# Side-chain changes in an antibody Fv against a clostridial NADH dehydrogenase subunit

A phenylalanine, carried on a loop beside a cysteine, is the landmark of the site considered here, which also takes in neighbouring strands and helices. The target is the 24 kDa subunit of NADH dehydrogenase (ubiquinone) from Clostridium, or one domain of it, and the binder is an antibody Fv.

Target sequence: MVTISVCVGSACHLKGSYKVINSLQKLISQYKLEASVELKGAFCLGHCTEGVSVKIDEEEKIYSVNEKNVEQFFDEEVIRRTKQ

Starting design: VH: EVQLLESGGGLVQPGGSLRLSCAASGFTFGYIYMSWVRQAPGKGLEWVSSIFTKLGWTYYADSVKGRFTISRDNSKNTLYLQMNSLRAEDTAVYYCARLASYGGGGDFAMDVWGQGTTVTVSS VL: QAVLTQPASLSASPGASASLTCTLRSGINVGDRDIYWYQQKPGSPPQYLLRYFSDSDKQQGSGVPSRFSGSKDASANAGILLISGLQSEDEADYYCMILLRDSMVFGGGTKLTVL

Structure prediction before any mutation:
């Protein structure tokens, strides 16, 4: 199970966290990964980025995700973890 | 005018169960968090649980994990708290609270509170 | 160690100022956190007062007088609620709250007495 945590705090909301959440849900459905990928909000990830802050599992890296890069993010970072 | 109204409190023996309800009016459940916060007699506020009403993401205080279940029915605009395996230390006034919605500047502020419903767990 | 520590009580005179502190546990930096403040009068539910992150990122609750303001003391690792021009109706319990990744935490509360 791969867990994607999306920051929903006030700064991330202004950067489009809702749109990122919706895009990730559509991608999970398109790839039929509902049993392998869990999407959840986090109240505070402790770090701001230019886009919406996103973490995968308990990894330290924080990704900056927006409408333009969310498909690339999913393909490069999420899908490969479902194959491990 | 936004209003929250809790119900379902009462007297119950240790090990018993209760189901609390919180009816919301003046806004619609959607992209918003709702929470339960309790206050034991003469004590401070304790966060109990939250739910993101659109997608059903749930969050629990360690003190209630495995015993309490938060849920909602978006068609009835109502929040629930199922409380099982109740203990004396669960005795409190239980408040329903709305967290400020996206883009409001006070995001996650509990900006609307109900009047509370009292739960007493006593032998 | 508690996540948030507030003094149990504080007294001040009408017209004076009161400074209420909310100290975060070692390992949680006040500079990284929104600090939420709530007021509760006897027999009533709490009411949201304000949120403070920084001077450029803060929010006053609806109808909350401007004499209530937030700040931080980085050297003390604390959020601060300042109440200026104290009035008798400011006598109440005051709670701070912070967000953690998957939980919300209240302080123990401060009872403010206006004498």
């Amino acid at each position: 199970m791969v867990t994607i945590s999306v920051c929903v705090g006030s700064a991330c909301h202004l950067k489009g966290s809702y749109k990122v959440i919706n895009s990730l849900q559509k991608l999970i459905s398109q790839y039929k990964l509902e049993a392998s990928v869990e999407l959840k909000g986090a109240f505070c990830l402790g770090h701001c980025t230019e886009g919406v802050s996103v973490k995968i599992d308990e990894e330290e890296k924080i990704y900056s995700v927006n409408e333009k890069n969310v498909e690339q993010f999913f393909d490069e970072e999420v899908i490969r973890r479902t194959k491990q | 005018e936004v209003q929250l109204l809790e119900s379902g409190g009462g007297l119950v023996q240790p090990g018993g169960s209760l189901r609390l309800s919180c009816a919301a009016s003046g806004f619609t459940f959607g992209y918003i968090y709702m929470s339960w916060v309790r206050q034991a007699p003469g004590k401070g506020l304790e966060w109990v649980s939250s739910i993101f009403t659109k997608l059903g993401w749930t969050y629990y205080a360690d003190s209630v994990k495995g015993r309490f279940t938060i849920s909602r029915d978006n068609s009835k605009n109502t929040l629930y708290l199922q409380m099982n395996s109740l203990r004396a230390e669960d005795t409190a006034v239980y408040y329903c609270a709305r967290l400020a919605s996206y883009g409001g500047g006070g995001d996650f502020a509990m900006d609307v509170w109900g009047q509370g419903t009292t739960v007493t767990v006593s032998s | 160690q508690a996540v948030l520590t507030q003094p149990a009580s504080l007294s001040a005179s009408p017209g004076a100022s009161a400074s209420l502190t909310c100290t975060l546990r070692s390992g949680i930096n006040v500079g990284d956190r929104d600090i939420y403040w709530y007021q509760q009068k006897p027999g009533s539910p709490p009411q949201y007062l304000l949120r403070y992150f920084s001077d450029s990122d803060k929010q006053q609750g609806s109808g909350v007088p401007s004499r209530f303001s937030g700040s931080k003391d980085a050297s003390a690792n604390a959020g601060i609620l300042l109440i200026s021009g104290l009035q008798s109706e400011d006598e109440a319990d005051y709670y701070c709250m912070i967000l953690l990744r998957d939980s919300m935490v209240f302080g123990g509360g401060t009872k403010l007495t206006v004498l």

All structures and binding outcomes below are computed predictions, not assay measurements. Numbering runs sequentially along each chain and follows no antibody scheme. Each mutant is made from, and compared with, the best design so far, called the incumbent.

## 1. Heavy-chain W57->D/light-chain D32->G

This mutant is predicted to be a worse binder than the incumbent, the starting design. In CDR-H2, W57 lies against target I21, L39, K40 and G41 and hydrogen-bonds to the L39 backbone. Aspartate retains K40 and bonds to the G41 backbone, while glycine in CDR-L1 gives up a marginal contact with target C44.

The binder shifts: heavy-chain L55 takes over much of the tryptophan's surface, and light-chain R101 loses interactions with target S5, F43 and L45. Removing the large ring is a plausible cause, although this mutant cannot separate the two changes.

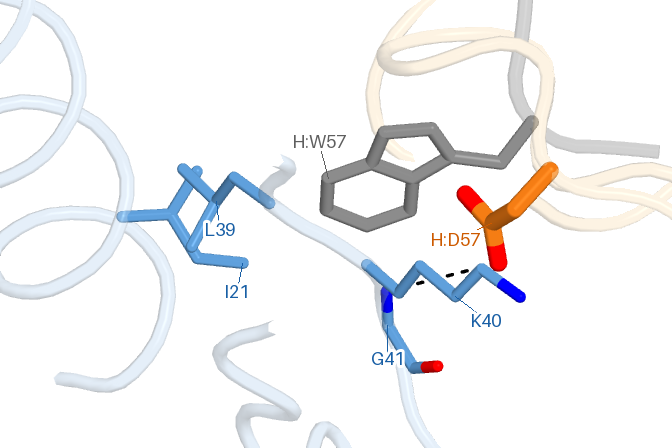
Heavy-chain W57->D, with the old side chain in gray, the new one in orange and target I21, L39, K40 and G41 in blue. Throughout, dashed lines are the polar contacts of just the one model drawn; the text counts only contacts that most of the models share.

## 2. Light-chain D32->G

Where D32->G is made alone, predicted affinity is essentially preserved, and the incumbent stays. The glancing contact with target C44 appears dispensable, which points to heavy-chain W57->D as the source of the preceding loss.

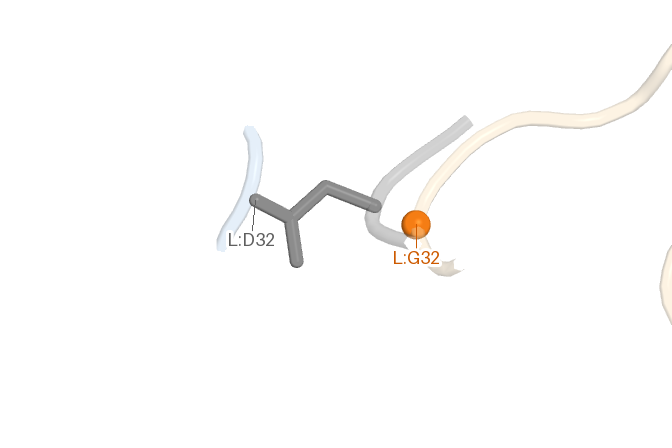
Light-chain D32->G, with no target residue near enough to be drawn.

## 3. Light-chain L99->D

The binder bearing L99->D is expected to engage the target less tightly than the incumbent does. Both side chains rest against target F43 from CDR-L3. The likely cost is chemical, since a carboxylate beside a nonpolar ring sheds water for little in return.

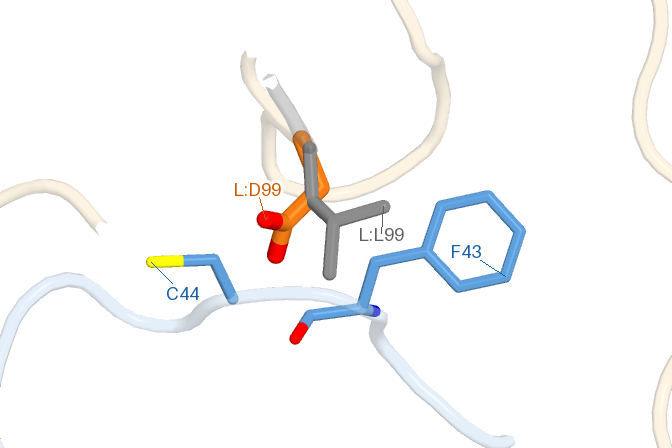
Light-chain L99->D beside target F43 and C44.

## 4. Heavy-chain Y33->G/W57->D

The Y33->G/W57->D mutant is predicted to lose affinity. In CDR-H1, Y33 covers target V8 and F43, whereas glycine makes no stable contact. Aspartate trades the tryptophan's broad footprint for contact with target V8 and a hydrogen bond to the G41 backbone. As the pose moves, heavy-chain F52 reaches V8 and F43, apparently without making up for the missing rings. Neither change's share of the loss is resolved.

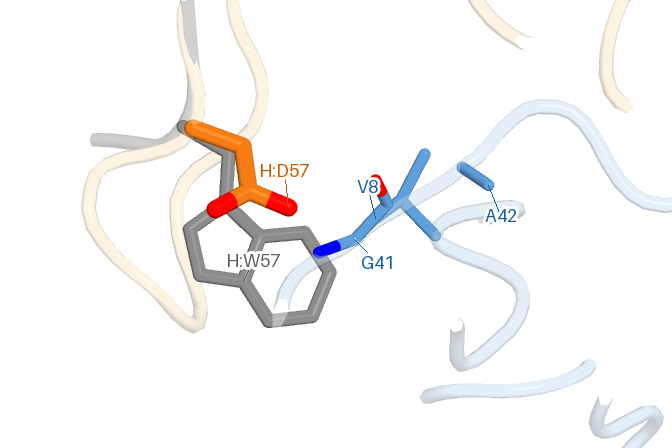
Heavy-chain W57->D near target V8, G41 and A42, with the old binder laid onto the new pose.

## 5. Heavy-chain F52->H

The F52->H mutant is modelled as a better binder and becomes the incumbent. Phenylalanine at this CDR-H2 position has no consistent partner, but histidine hydrogen-bonds to Y18 on a target helix. The gain probably comes from keeping a flat ring while adding a nitrogen able to pair with the tyrosine hydroxyl.

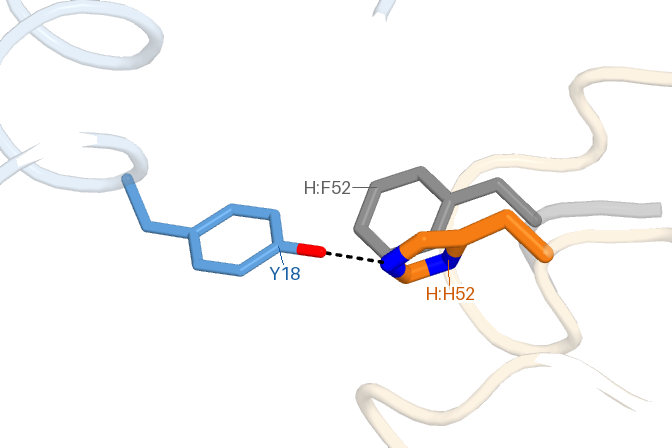
Heavy-chain F52->H beside target Y18.

## 6. Heavy-chain Y59->F

With Y59->F, computed affinity slips. The CDR-H2 tyrosine touches target K40 and F43 and hydrogen-bonds to the G41 backbone. Phenylalanine sits against G41 and F43 but cannot make that bond, and the backbone of heavy-chain T58 also loses its bond to K40. Because only a hydroxyl is removed, that group seems to help fasten the loop to the target strand.

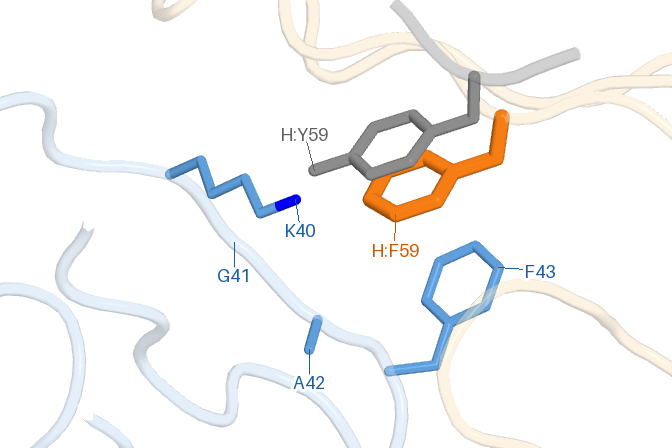
Heavy-chain Y59->F with target K40, G41, A42 and F43.

## 7. Light-chain D32->R

The binder bearing D32->R is predicted to hold the target about as tightly as the incumbent, which is retained. Aspartate here lies against target G46, and arginine keeps that contact while adding a hydrogen bond to H47. With both truncation and charge reversal tolerated, this position appears to contribute little.

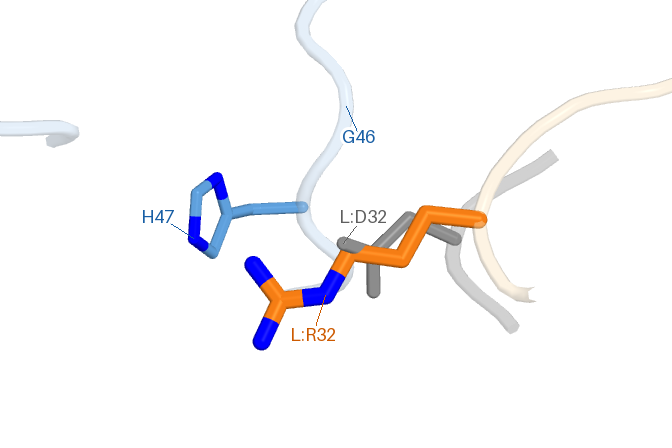
Light-chain D32->R beside target G46 and H47.

## 8. Light-chain L99->G/R101->I

This mutant is expected to keep roughly the incumbent's affinity and is not carried forward. In CDR-L3, glycine only grazes the target F43 that leucine lay against. R101 hydrogen-bonds to target S5 and the D57 backbone and forms a salt bridge with E58, but sits near the like charge of K55.

Isoleucine forfeits those polar interactions and leans on K55, keeping the contact with target L45 and the backbone bonds to F43 and C44. Relief of repulsion may offset the losses, though either change could mask the other.

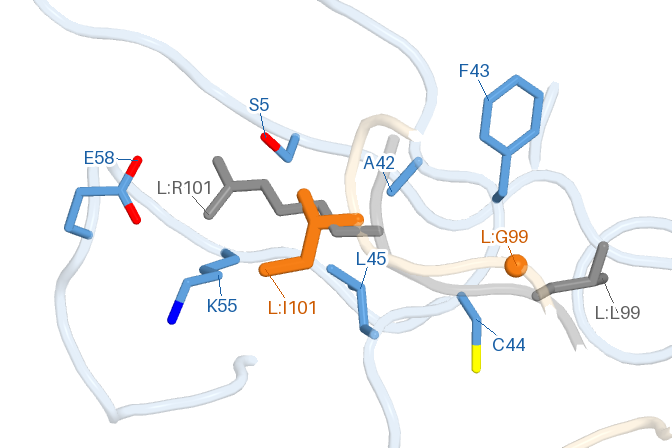
Light-chain L99->G/R101->I with target S5, F43, C44, L45, K55 and E58.

## 9. Heavy-chain S50->D/Y59->R

The S50->D/Y59->R mutant is predicted to be a far worse binder than the incumbent. Beforehand, S50 in CDR-H2 just reaches target F43, and Y59 engages K40, G41 and F43. The mutant cannot be placed reliably on the target, so its contacts are unknown. Putting charges beside F43 while removing the tyrosine is plausibly costly, but neither change can be singled out.

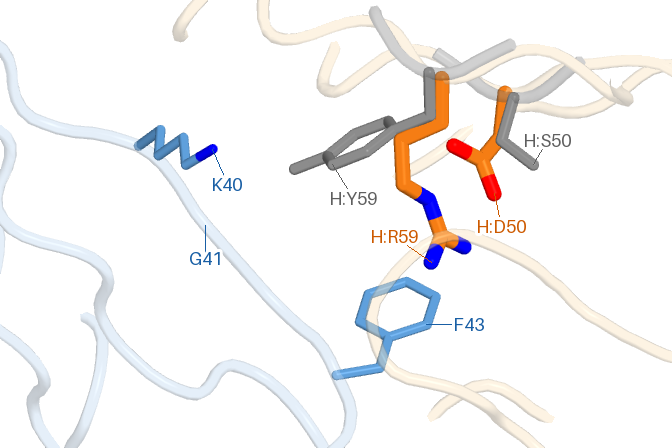
Heavy-chain S50->D/Y59->R with target K40, G41 and F43.

## 10. Heavy-chain S50->M

Where S50->M is made, modelled affinity falls. Methionine meets target F43 more fully than serine does, but light-chain M104 loses that ring, and light-chain R33 and R101 lose their contact and backbone bond, respectively, with target C44. The longer side chain seems to crowd the light chain away.

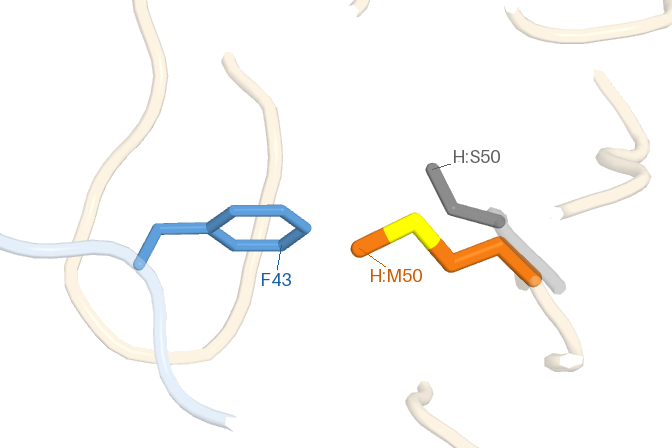
Heavy-chain S50->M beside target F43.

## 11. Light-chain R33->Y

The binder bearing R33->Y is computed to engage about as tightly as the incumbent, which stands. Arginine and tyrosine both lie against target C44 from CDR-L1, suggesting that this contact does not depend on a positive charge.

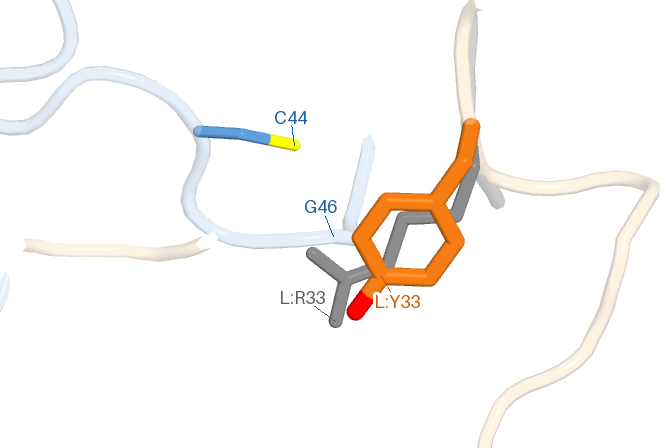
Light-chain R33->Y beside target C44 and G46.

## 12. Heavy-chain W57->L

The W57->L mutant is predicted to lose a great deal of affinity. Tryptophan spans target I21, K40 and G41, whereas leucine touches V8 in an altered pose. Heavy-chain T58 and Y59 let go of target K40, and light-chain R101 loses its backbone bond to C44. New contacts, including those with target H13 and H47, do not compensate. Since aspartate also fares poorly, the position seems to need the breadth of the indole, beyond hydrophobicity alone.

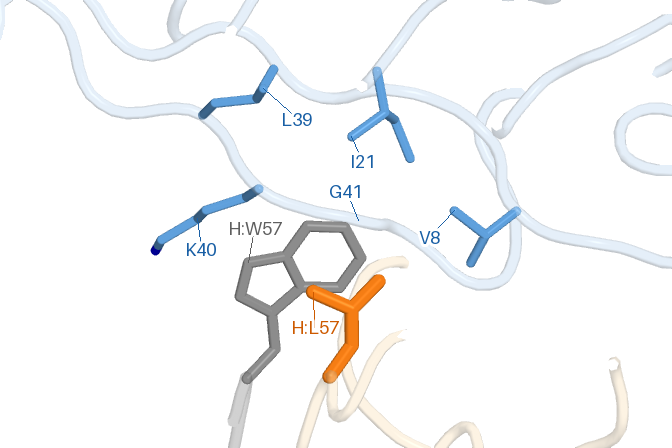
Heavy-chain W57->L with target V8, I21, L39, K40 and G41.

## 13. Light-chain L100->Q/R101->E

This mutant is a better predicted binder and becomes the incumbent. Glutamine loses the backbone bond that L100 makes to target C44 and only brushes the loop. Glutamate keeps the arginine's backbone bonds to target F43 and C44 and its contact with L45, but the charge relationships reverse: it forms a salt bridge with target K55 and lies near the like charge of E58. Heavy-chain T58 also loses its bond to target K40. Pairing with K55 may be worth more than pairing with E58, although this double change alone cannot establish that.

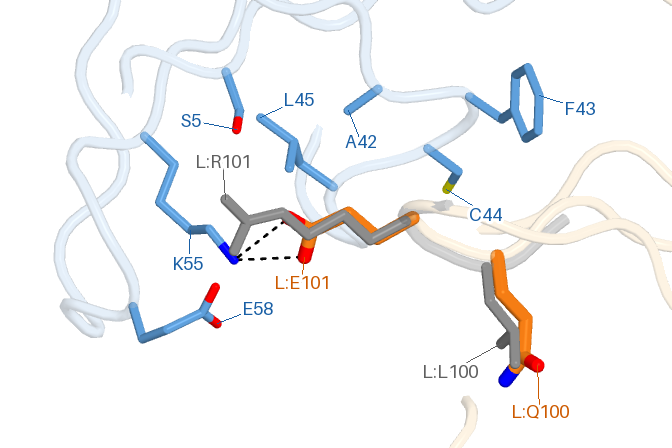
Light-chain L100->Q/R101->E with target S5, F43, C44, L45, K55 and E58.

## 14. Heavy-chain F108->Y/light-chain M104->F

With these changes, predicted affinity drops steeply. In CDR-H3, F108 lies against target V8, G9 and F43. Tyrosine keeps F43 and hydrogen-bonds to the V8 and C44 backbones, while the new CDR-L3 phenylalanine touches F43 as methionine did.

The binder nevertheless moves, breaking the bonds from heavy-chain H52 and W57 to target Y18 and L39 and parting light-chain R33 from target C44. Extra bulk around F43, from either change or both, is a reasonable explanation.

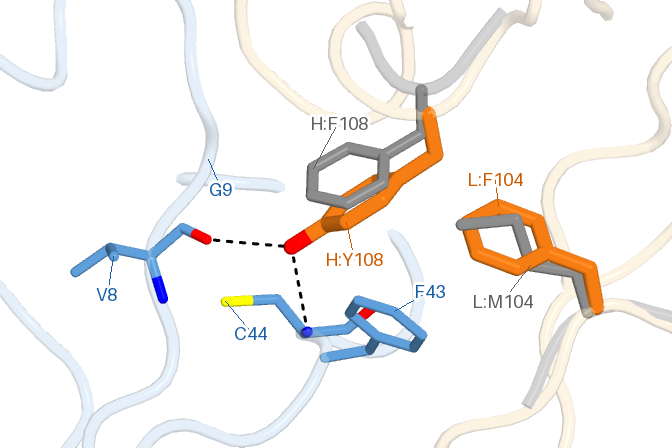
Heavy-chain F108->Y/light-chain M104->F near target V8, G9, F43 and C44, with the old binder laid onto the new pose.

## 15. Light-chain Q100->L

The binder bearing Q100->L is expected to bind about as tightly as the incumbent, so glutamine stays. Restoring leucine recovers the backbone bond to target C44 without evident benefit. This implies that light-chain R101->E accounts for the gain in mutant 13.

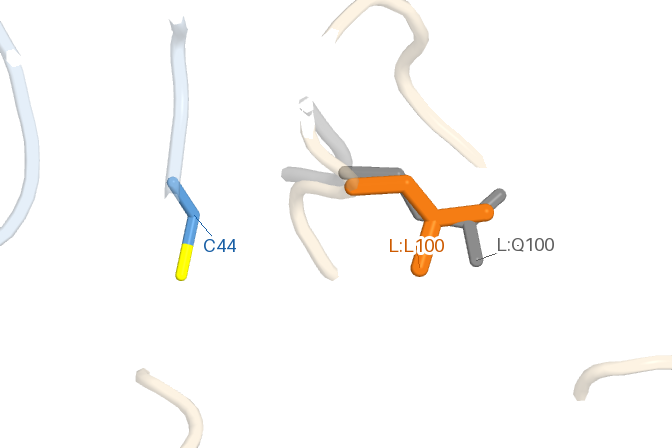
Light-chain Q100->L beside target C44.

## 16. Heavy-chain F108->L

The F108->L mutant is predicted to gain affinity and becomes the incumbent. Leucine keeps target V8 and F43 and gives up G9, so the contacts alone do not explain the improvement. A smaller nonpolar side chain may simply fit more easily beside F43.

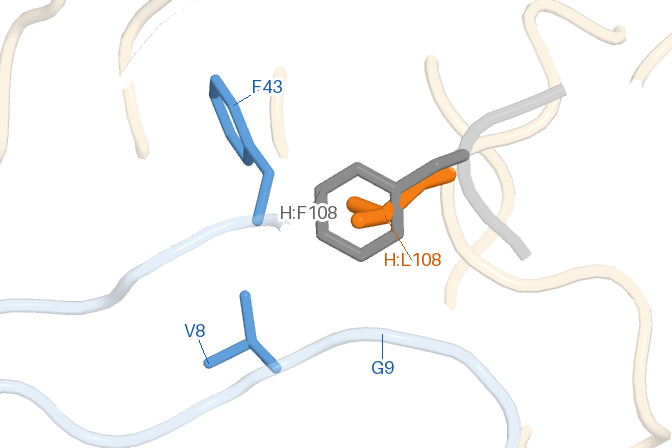
Heavy-chain F108->L with target V8, G9 and F43.

## 17. Heavy-chain Y59->M/G106->H

This mutant is modelled as a worse binder than the incumbent and is set aside. Methionine touches target A42 and F43 but lacks the tyrosine's bond to the G41 backbone. In CDR-H3, glycine skims target S10, and histidine adds only faint contacts with V8, G9, L14 and S17. Heavy-chain L108 also reaches target G9. Loss of the hydroxyl would agree with mutant 6, though replacing a flexible glycine may contribute.

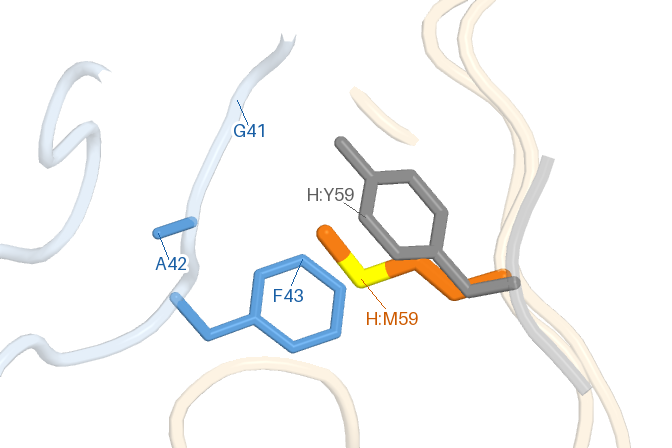
Heavy-chain Y59->M with target G41, A42 and F43.

## What the target wants from a binder

The best design carries heavy-chain F52->H/F108->L and light-chain L100->Q/R101->E. It is predicted to bind far better than the start, and its interface is modelled with confidence.

Final design: VH: EVQLLESGGGLVQPGGSLRLSCAASGFTFGYIYMSWVRQAPGKGLEWVSSIHTKLGWTYYADSVKGRFTISRDNSKNTLYLQMNSLRAEDTAVYYCARLASYGGGGDLAMDVWGQGTTVTVSS VL: QAVLTQPASLSASPGASASLTCTLRSGINVGDRDIYWYQQKPGSPPQYLLRYFSDSDKQQGSGVPSRFSGSKDASANAGILLISGLQSEDEADYYCMILQEDSMVFGGGTKLTVL

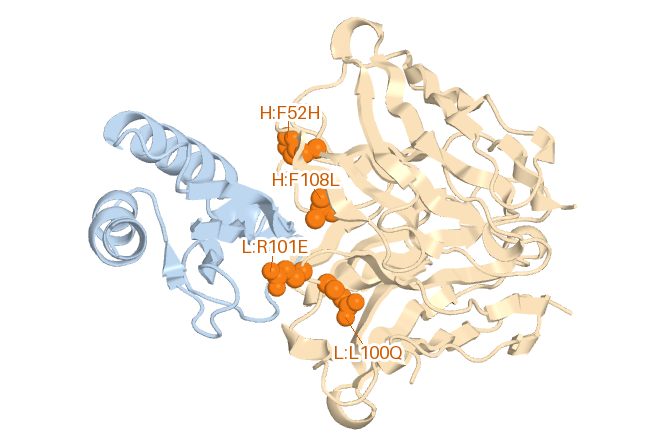
The whole final complex, with the target in pale blue, the binder in pale orange and side chains that differ from the start as orange spheres.

The predictions favor an uncharged, uncrowded enclosure for target F43, supplied by heavy-chain Y33, Y59 and L108 and light-chain L99 and M104, with a small residue at heavy-chain position 50. Along the target strand from L39 to G41, they favor the broad ring of heavy-chain W57 and the hydroxyl of Y59. The preferred polar partners are histidine at heavy-chain position 52 for target Y18, and glutamate at light-chain position 101 for target K55, its backbone paired with target F43 and C44. Light-chain positions 32, 33 and 100 tolerate the alternatives tried.

The predictions disfavor shrinking heavy-chain W57, removing the hydroxyl of heavy-chain Y59, and adding charge or bulk against the target's F43 ring. An extra contact or hydrogen bond is no assurance of better predicted binding, particularly when it displaces interactions elsewhere.